Student: The target is a DNA (cytosine-5-)-methyltransferase from Cyanophyceae.

Its sequence: MKHKLIDLFAGAGGLTTGFHLAGFDSLCAVELEPKALATYRHNYPNTKVVNQDIRKVNPSELRETLGLRQEELTALIGGPPCQGFSRNIPAGYRYLDDSRNQLHRTFLEFVQEFKPLYVVMENVPEILKAYDGVVKNEITEQLEKQGYKVISESLNSANYGVPQTRSRAFFLASLDKTPQLSEPTHFGDIRGDYRNVKSCNQLDLLKSDIAILNHS

The starting minibinder: MVEITVRTDASEEEREILEEFAREYERALNEGREISLEEILKASTHIQALLESGVEVTVEIREV

Tutor: All the structures and outcomes we discuss are computed predictions, and real binding may differ.

Student: The first mutant has glutamine in place of Glu56 and lysine in place of Glu63, binder residues with no steady target contact. What does that do to binding?

Tutor: Nothing notable; predicted binding holds steady, so the starting design remains the parent. Neither new side chain engages the target.

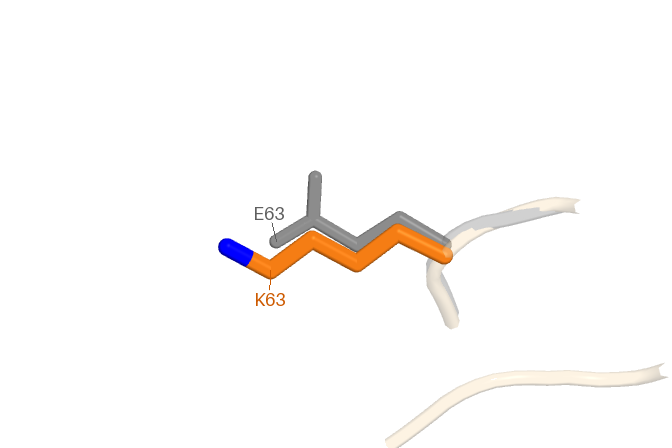
Lysine in place of Glu63, with the old binder overlaid on the new pose; old side chains are gray, new ones orange and target residues blue, though none is near enough here. Throughout, dashed lines are the polar contacts of just the one model drawn; only those that persist from model to model count as bonds in the text.

Student: Binder Ile17 grazes target Tyr160, Leu51 rests on target Ala12 and Gly13, and Ile61 on target His20 and Leu21. With phenylalanine, lysine and leucine in their respective places, is the binder stronger or weaker?

Tutor: Far weaker, as predicted. Phe17 meets target Tyr160, Lys51 hydrogen-bonds to target Thr17 and the Ala12 backbone, and Leu61 trades target Leu21 for Gly23. Partly burying lysine's charge may cost more than those bonds repay, but no mutation is isolated.

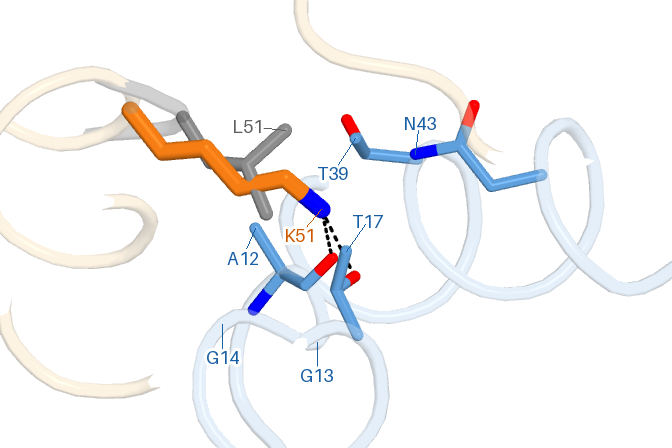
Lysine in place of Leu51, near target Ala12, Gly13 and Thr17.

Student: Thr58, on the binder's second strand, hydrogen-bonds to target Asn43. Should glutamine in its place go into affinity maturation?

Tutor: Optional; modelled binding seems unaffected, and the parent stays. Gln58 touches Asn43 without the hydrogen bond, suggesting that bond contributes little.

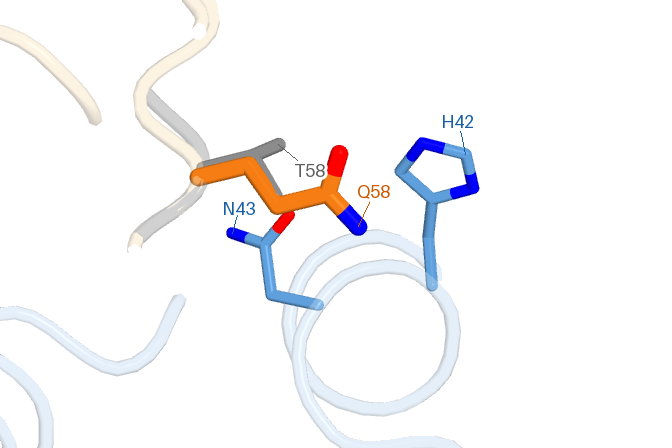
Glutamine in place of Thr58, beside target His42 and Asn43.

Student: In the binder's second helix, Leu37 touches target Leu181 and Phe187, and Thr45 touches target Ser157, Arg166 and Arg168. Is it correct that isoleucine in place of Leu37, methionine in place of Thr45 and valine in place of Ile61 outperform the parent?

Tutor: Correct; this mutant is predicted to bind better and becomes the parent. Ile37 reaches target Phe19, Leu172 and Ile212 while keeping Leu181, Met45 gains target Leu155 and Phe170, and Val61 keeps target His20 but loses Leu21. Fuller coverage of that hydrophobic patch plausibly helps, though the credit belongs to the set.

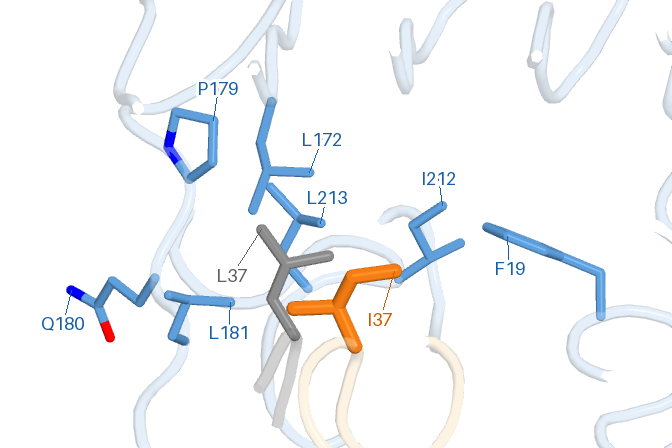
Isoleucine in place of Leu37, among target Phe19, Leu172, Leu181 and Ile212.

Student: Binder loop residue Glu34 skims target Pro184 and Thr185, while Lys42 lies against target Tyr160. Say whether alanine in place of Glu34 with arginine in place of Lys42 raises binding.

Tutor: It doesn't; computed binding is flat, so neither is kept. Ala34 stays peripheral, and Arg42 swaps the Tyr160 contact for a hydrogen bond to the target's Asn156 backbone, perhaps an even trade.

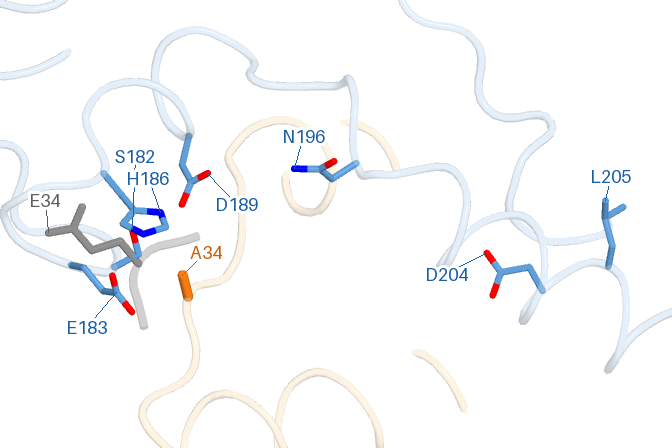
Alanine in place of Glu34, near target Ser182 and His186.

Student: Binder Ala43 lightly brushes target Leu21 and Tyr160, and Ile47 sits on target Thr17. With valine in place of Ala43 and tyrosine in place of Ile47, how well does it bind?

Tutor: Probably less well, the predictions say. Val43 only grazes target Gly18 and Leu21, while Tyr47 keeps Thr17 and adds Leu21. The extra bulk may disturb how the binder's helix seats against the target's.

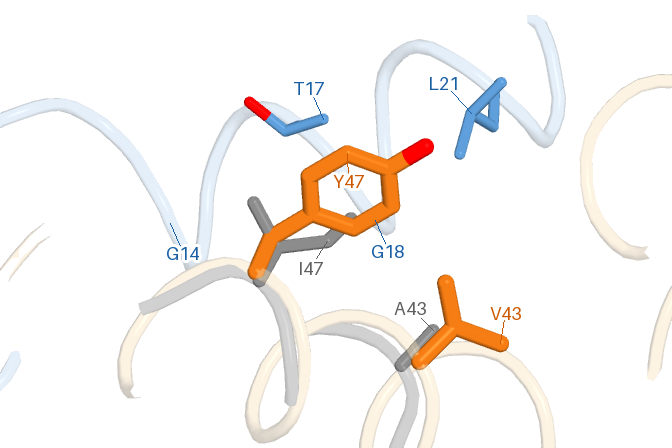
Tyrosine in place of Ile47 and valine in place of Ala43, facing target Thr17, Gly18 and Leu21.

Student: Binder Val59 contacts target Thr17, His20 and Leu21. What does isoleucine in its place do?

Tutor: Binding is expected to hold steady, so valine stays. Ile59 covers Thr17 and Leu21, and its backbone hydrogen-bonds to His20. The site apparently accepts either branched side chain.

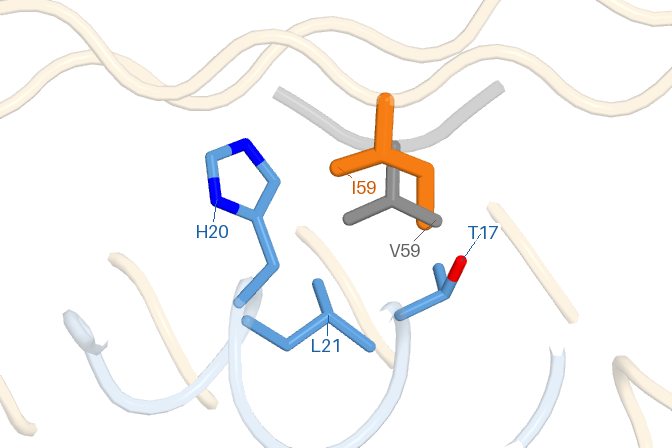
Isoleucine in place of Val59, against target Thr17, His20 and Leu21.

Student: Tyr25, in the binder's first helix, leans on target Leu21, and Ile37 occupies the hydrophobic patch. With leucine in place of both, is the result stronger or weaker?

Tutor: Weaker, by prediction. Leu25 still touches Leu21, but Leu37 loses target Phe19 and Ile212. Isoleucine's branching may fit that patch better, although losing the ring at position 25 could also matter.

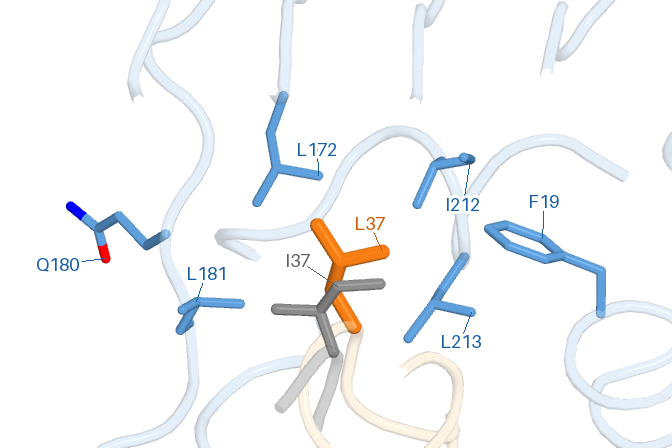
Leucine in place of Ile37, near target Phe19, Leu172, Leu181 and Ile212.

Student: In the binder's loop, Arg33 just reaches target Phe187, and Glu34 skims target Pro184 and Thr185. Should serine in place of Arg33 and aspartate in place of Glu34 go forward?

Tutor: They are optional; predicted binding is about level, and the parent stands. Ser33 grazes target Asn214, and Asp34 settles against target Pro184 and His186. These contacts seem to count for little.

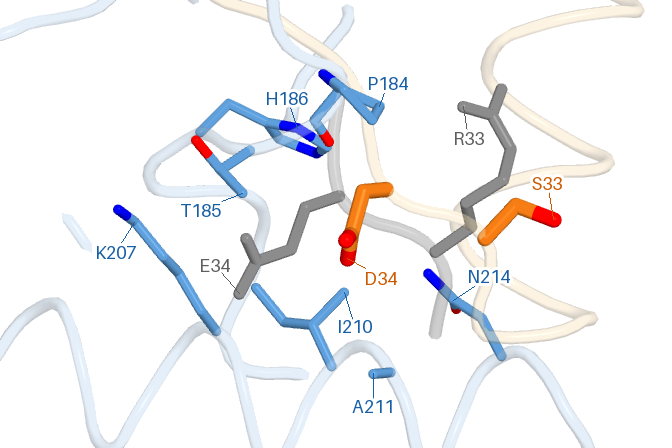
Aspartate in place of Glu34 and serine in place of Arg33, near target Pro184, His186 and Asn214.

Student: Binder Gln48 hydrogen-bonds to the target's Gly14 backbone, while binder Glu14 has no steady partner. Does a mutant with glycine in place of Glu14, arginine in place of Gln48 and isoleucine again in place of Val59 outperform the parent?

Tutor: No; it is predicted to underperform. Arg48 forms a salt bridge with target Glu122, but loses the Gly14 bond and approaches the like charge of target Arg168. Ile59 is neutral alone, so suspicion falls on that repulsion and lost bond, or on glycine loosening the binder's first helix.

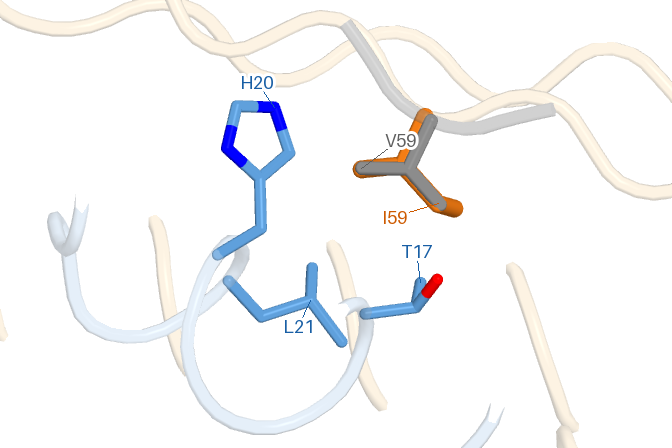
Isoleucine in place of Val59, beside target Thr17, His20 and Leu21.

Student: Binder Ser36 brushes target Ile212, Leu213 and Asn214, and Ala49 touches target Arg166. Say whether proline in place of Ser36 with threonine in place of Ala49 raises binding.

Tutor: It does in the predictions, making this the new parent. Pro36 rests on target Glu183, and Thr49 hydrogen-bonds to Arg166. Proline may steady the loop entering the second helix, while threonine offers arginine a polar partner; either or both could be responsible.

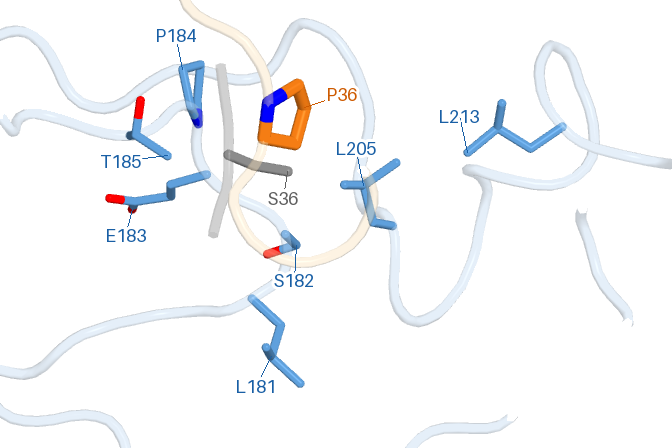
Proline in place of Ser36, near target Ser182, Glu183 and Pro184.

Student: Binder Ser44 hydrogen-bonds to the target's Leu15 backbone, and Met45 spans target residues including Leu155, Arg166 and Phe170. With leucine in place of each, how well does it bind?

Tutor: Far less well, as modelled. Leu44 touches target Leu15, Phe19 and Phe170 but lacks the hydrogen bond, and Leu45 loses Arg166 and Phe170. Binder Ile37 and Leu41 also leave target Phe19, suggesting that bulk at position 44 displaces its neighbours, though both mutations may contribute.

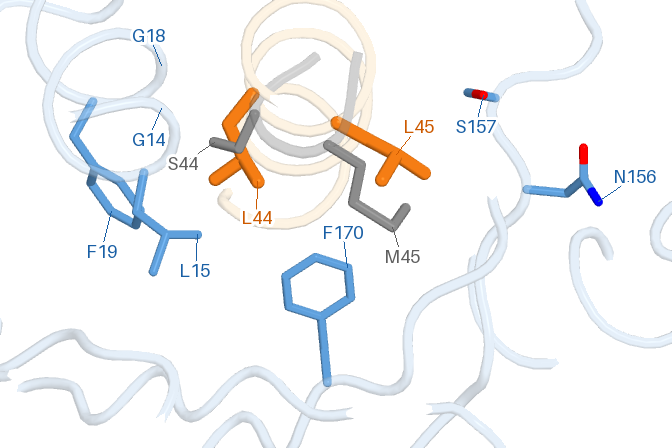
Leucine in place of both Ser44 and Met45, among target Leu15, Phe19, Ser157 and Phe170.

Student: Binder Tyr25 still leans on target Leu21. What does phenylalanine in its place do to binding?

Tutor: It strengthens predicted binding and joins the parent. Phe25 covers target Ala22 as well as Leu21, and binder Ile4 now reaches Leu21 too. Without its hydroxyl, the ring probably sits more comfortably on this nonpolar surface.

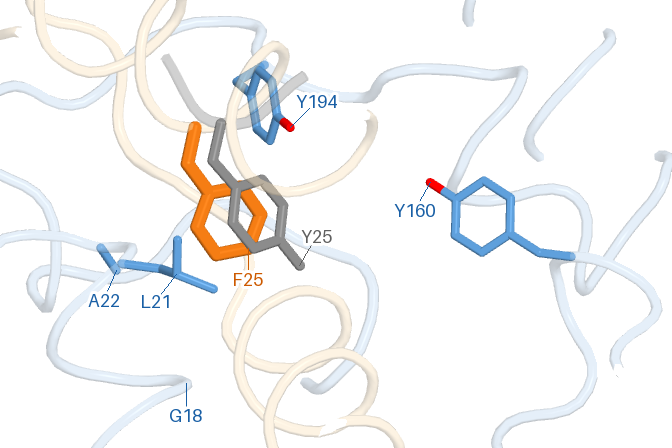
Phenylalanine in place of Tyr25, against target Leu21 and Ala22.

Student: Binder Ile17 now contacts target Tyr160 and Val162, while Lys42 only skirts target Asn156, Asn159 and Ser199. Would phenylalanine in place of both make a stronger or weaker binder?

Tutor: Neither; expected binding is comparable, so the parent stays. Phe17 keeps only Val162, while Phe42 spreads over target Leu155, Asn156, Ser157 and Tyr160. The contacts alone don't explain why this broader coverage brings no gain.

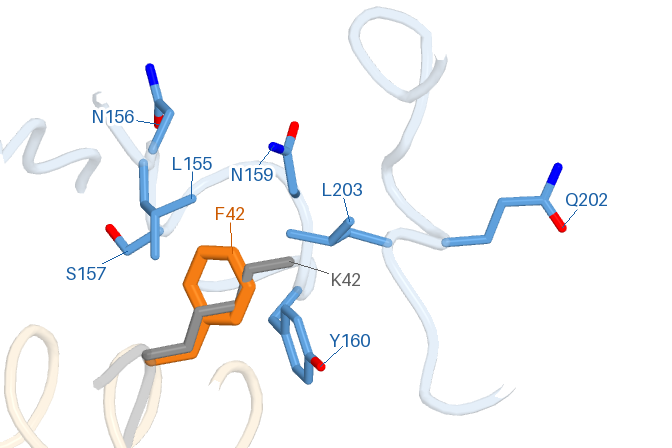
Phenylalanine in place of Lys42, near target Leu155, Asn156, Ser157 and Tyr160.

Student: Binder Phe25 covers target Leu21 and Ala22, and Arg33 now has no steady contact. Should leucine in place of Phe25 and serine in place of Arg33 go forward?

Tutor: No; they sharply undermine predicted binding. Ser33 finds no partner, and both Leu25 and binder Ile35 are off Ala22. Since Ser33 is tolerated in an earlier mutant, the missing ring is the likelier cause.

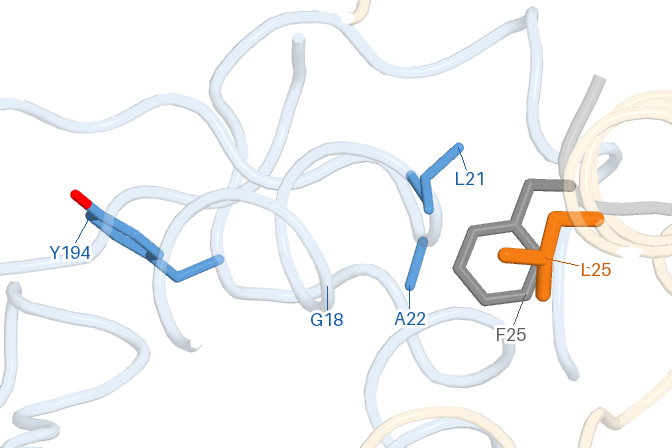
Leucine in place of Phe25, facing target Leu21 and Ala22.

Student: Binder Glu34 makes only glancing contact with target Thr185. Is it correct that asparagine in its place outperforms the parent?

Tutor: No; computed performance is on par, and glutamate stays. Asn34 merely brushes target Ile212, again suggesting a tolerant position.

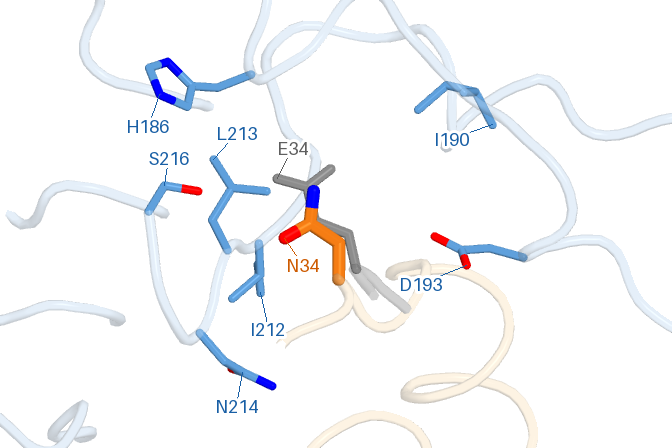
Asparagine in place of Glu34, near target His186 and Ile212.

Student: Ile4, on the binder's first strand, touches target Leu21, and Ile17 touches target Tyr160 and Val162. Say whether valine in place of Ile4 with leucine in place of Ile17 raises binding.

Tutor: It doesn't; modelled binding is flat, and neither is kept. Val4 scarcely reaches Leu21, and Leu17 exchanges Tyr160 for target Asn159. Both positions seem to tolerate modest hydrophobic swaps.

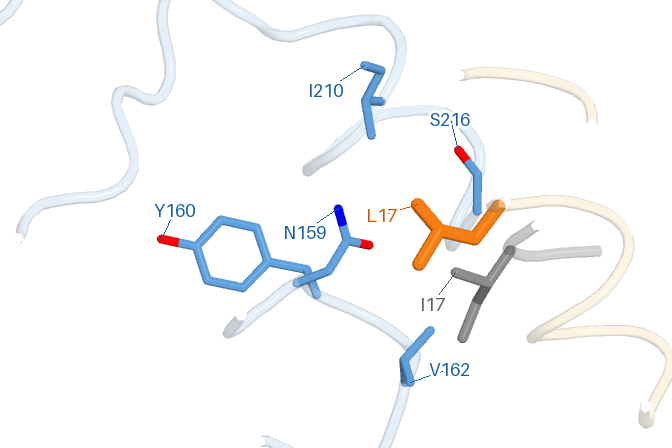
Leucine in place of Ile17, beside target Asn159, Tyr160 and Val162.

Student: Binder Glu24 grazes target Tyr160 and Tyr194, Phe25 covers target Leu21 and Ala22, and Glu52 forms a salt bridge with target Arg166. With tyrosine, valine and aspartate in their respective places, how well does it bind?

Tutor: It is expected to bind far less well. Tyr24 meets target Ile190 and Asp52 keeps the salt bridge, but Val25 hardly reaches Leu21, and both it and binder Leu29 miss Ala22. Shrinking position 25 is the likeliest cause, though it isn't isolated.

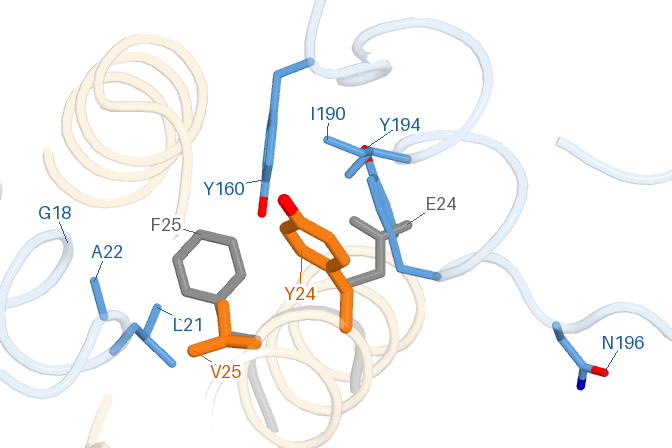
Tyrosine in place of Glu24 and valine in place of Phe25, near target Leu21, Ala22 and Ile190.

Student: Which design comes out best overall?

Tutor: The current parent, carrying Phe25, Pro36, Ile37, Met45, Thr49 and Val61, is predicted to bind far better than the starting design.

Its sequence: MVEITVRTDASEEEREILEEFAREFERALNEGREIPIEEILKASMHIQTLLESGVEVTVEVREV

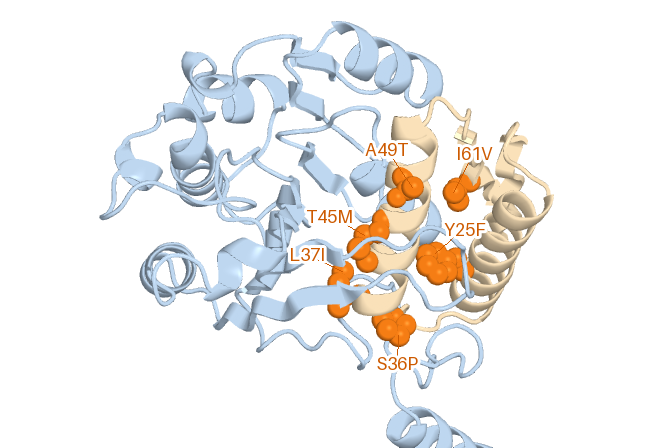
The final complex, with the target pale blue, the binder pale orange and side chains that differ from the start as orange spheres.

Student: So what does this target want from a binder?

Tutor: The predictions favor a hydrophobic face on the binder's second helix, with Ile37, Ile40, Leu41 and Met45 covering target Phe19, Leu155, Phe170 and Leu172. Beside it, they favor phenylalanine at binder position 25 over target Leu21 and Ala22, the only gain traced to a single mutation.

Polar contacts frame this core: binder Ser44 bonds to the target's Leu15 backbone, Thr49 and Glu52 engage target Arg166, and the second strand hydrogen-bonds to target His20 and Asn43. Binder positions 34, 42, 56, 58 and 63 appear forgiving.

The mutants predicted to bind worse all combine mutations, so the warnings are inferences: avoid smaller aliphatic residues at binder position 25, extra bulk around 43, 44 and 47, and positive charge at 48 or 51.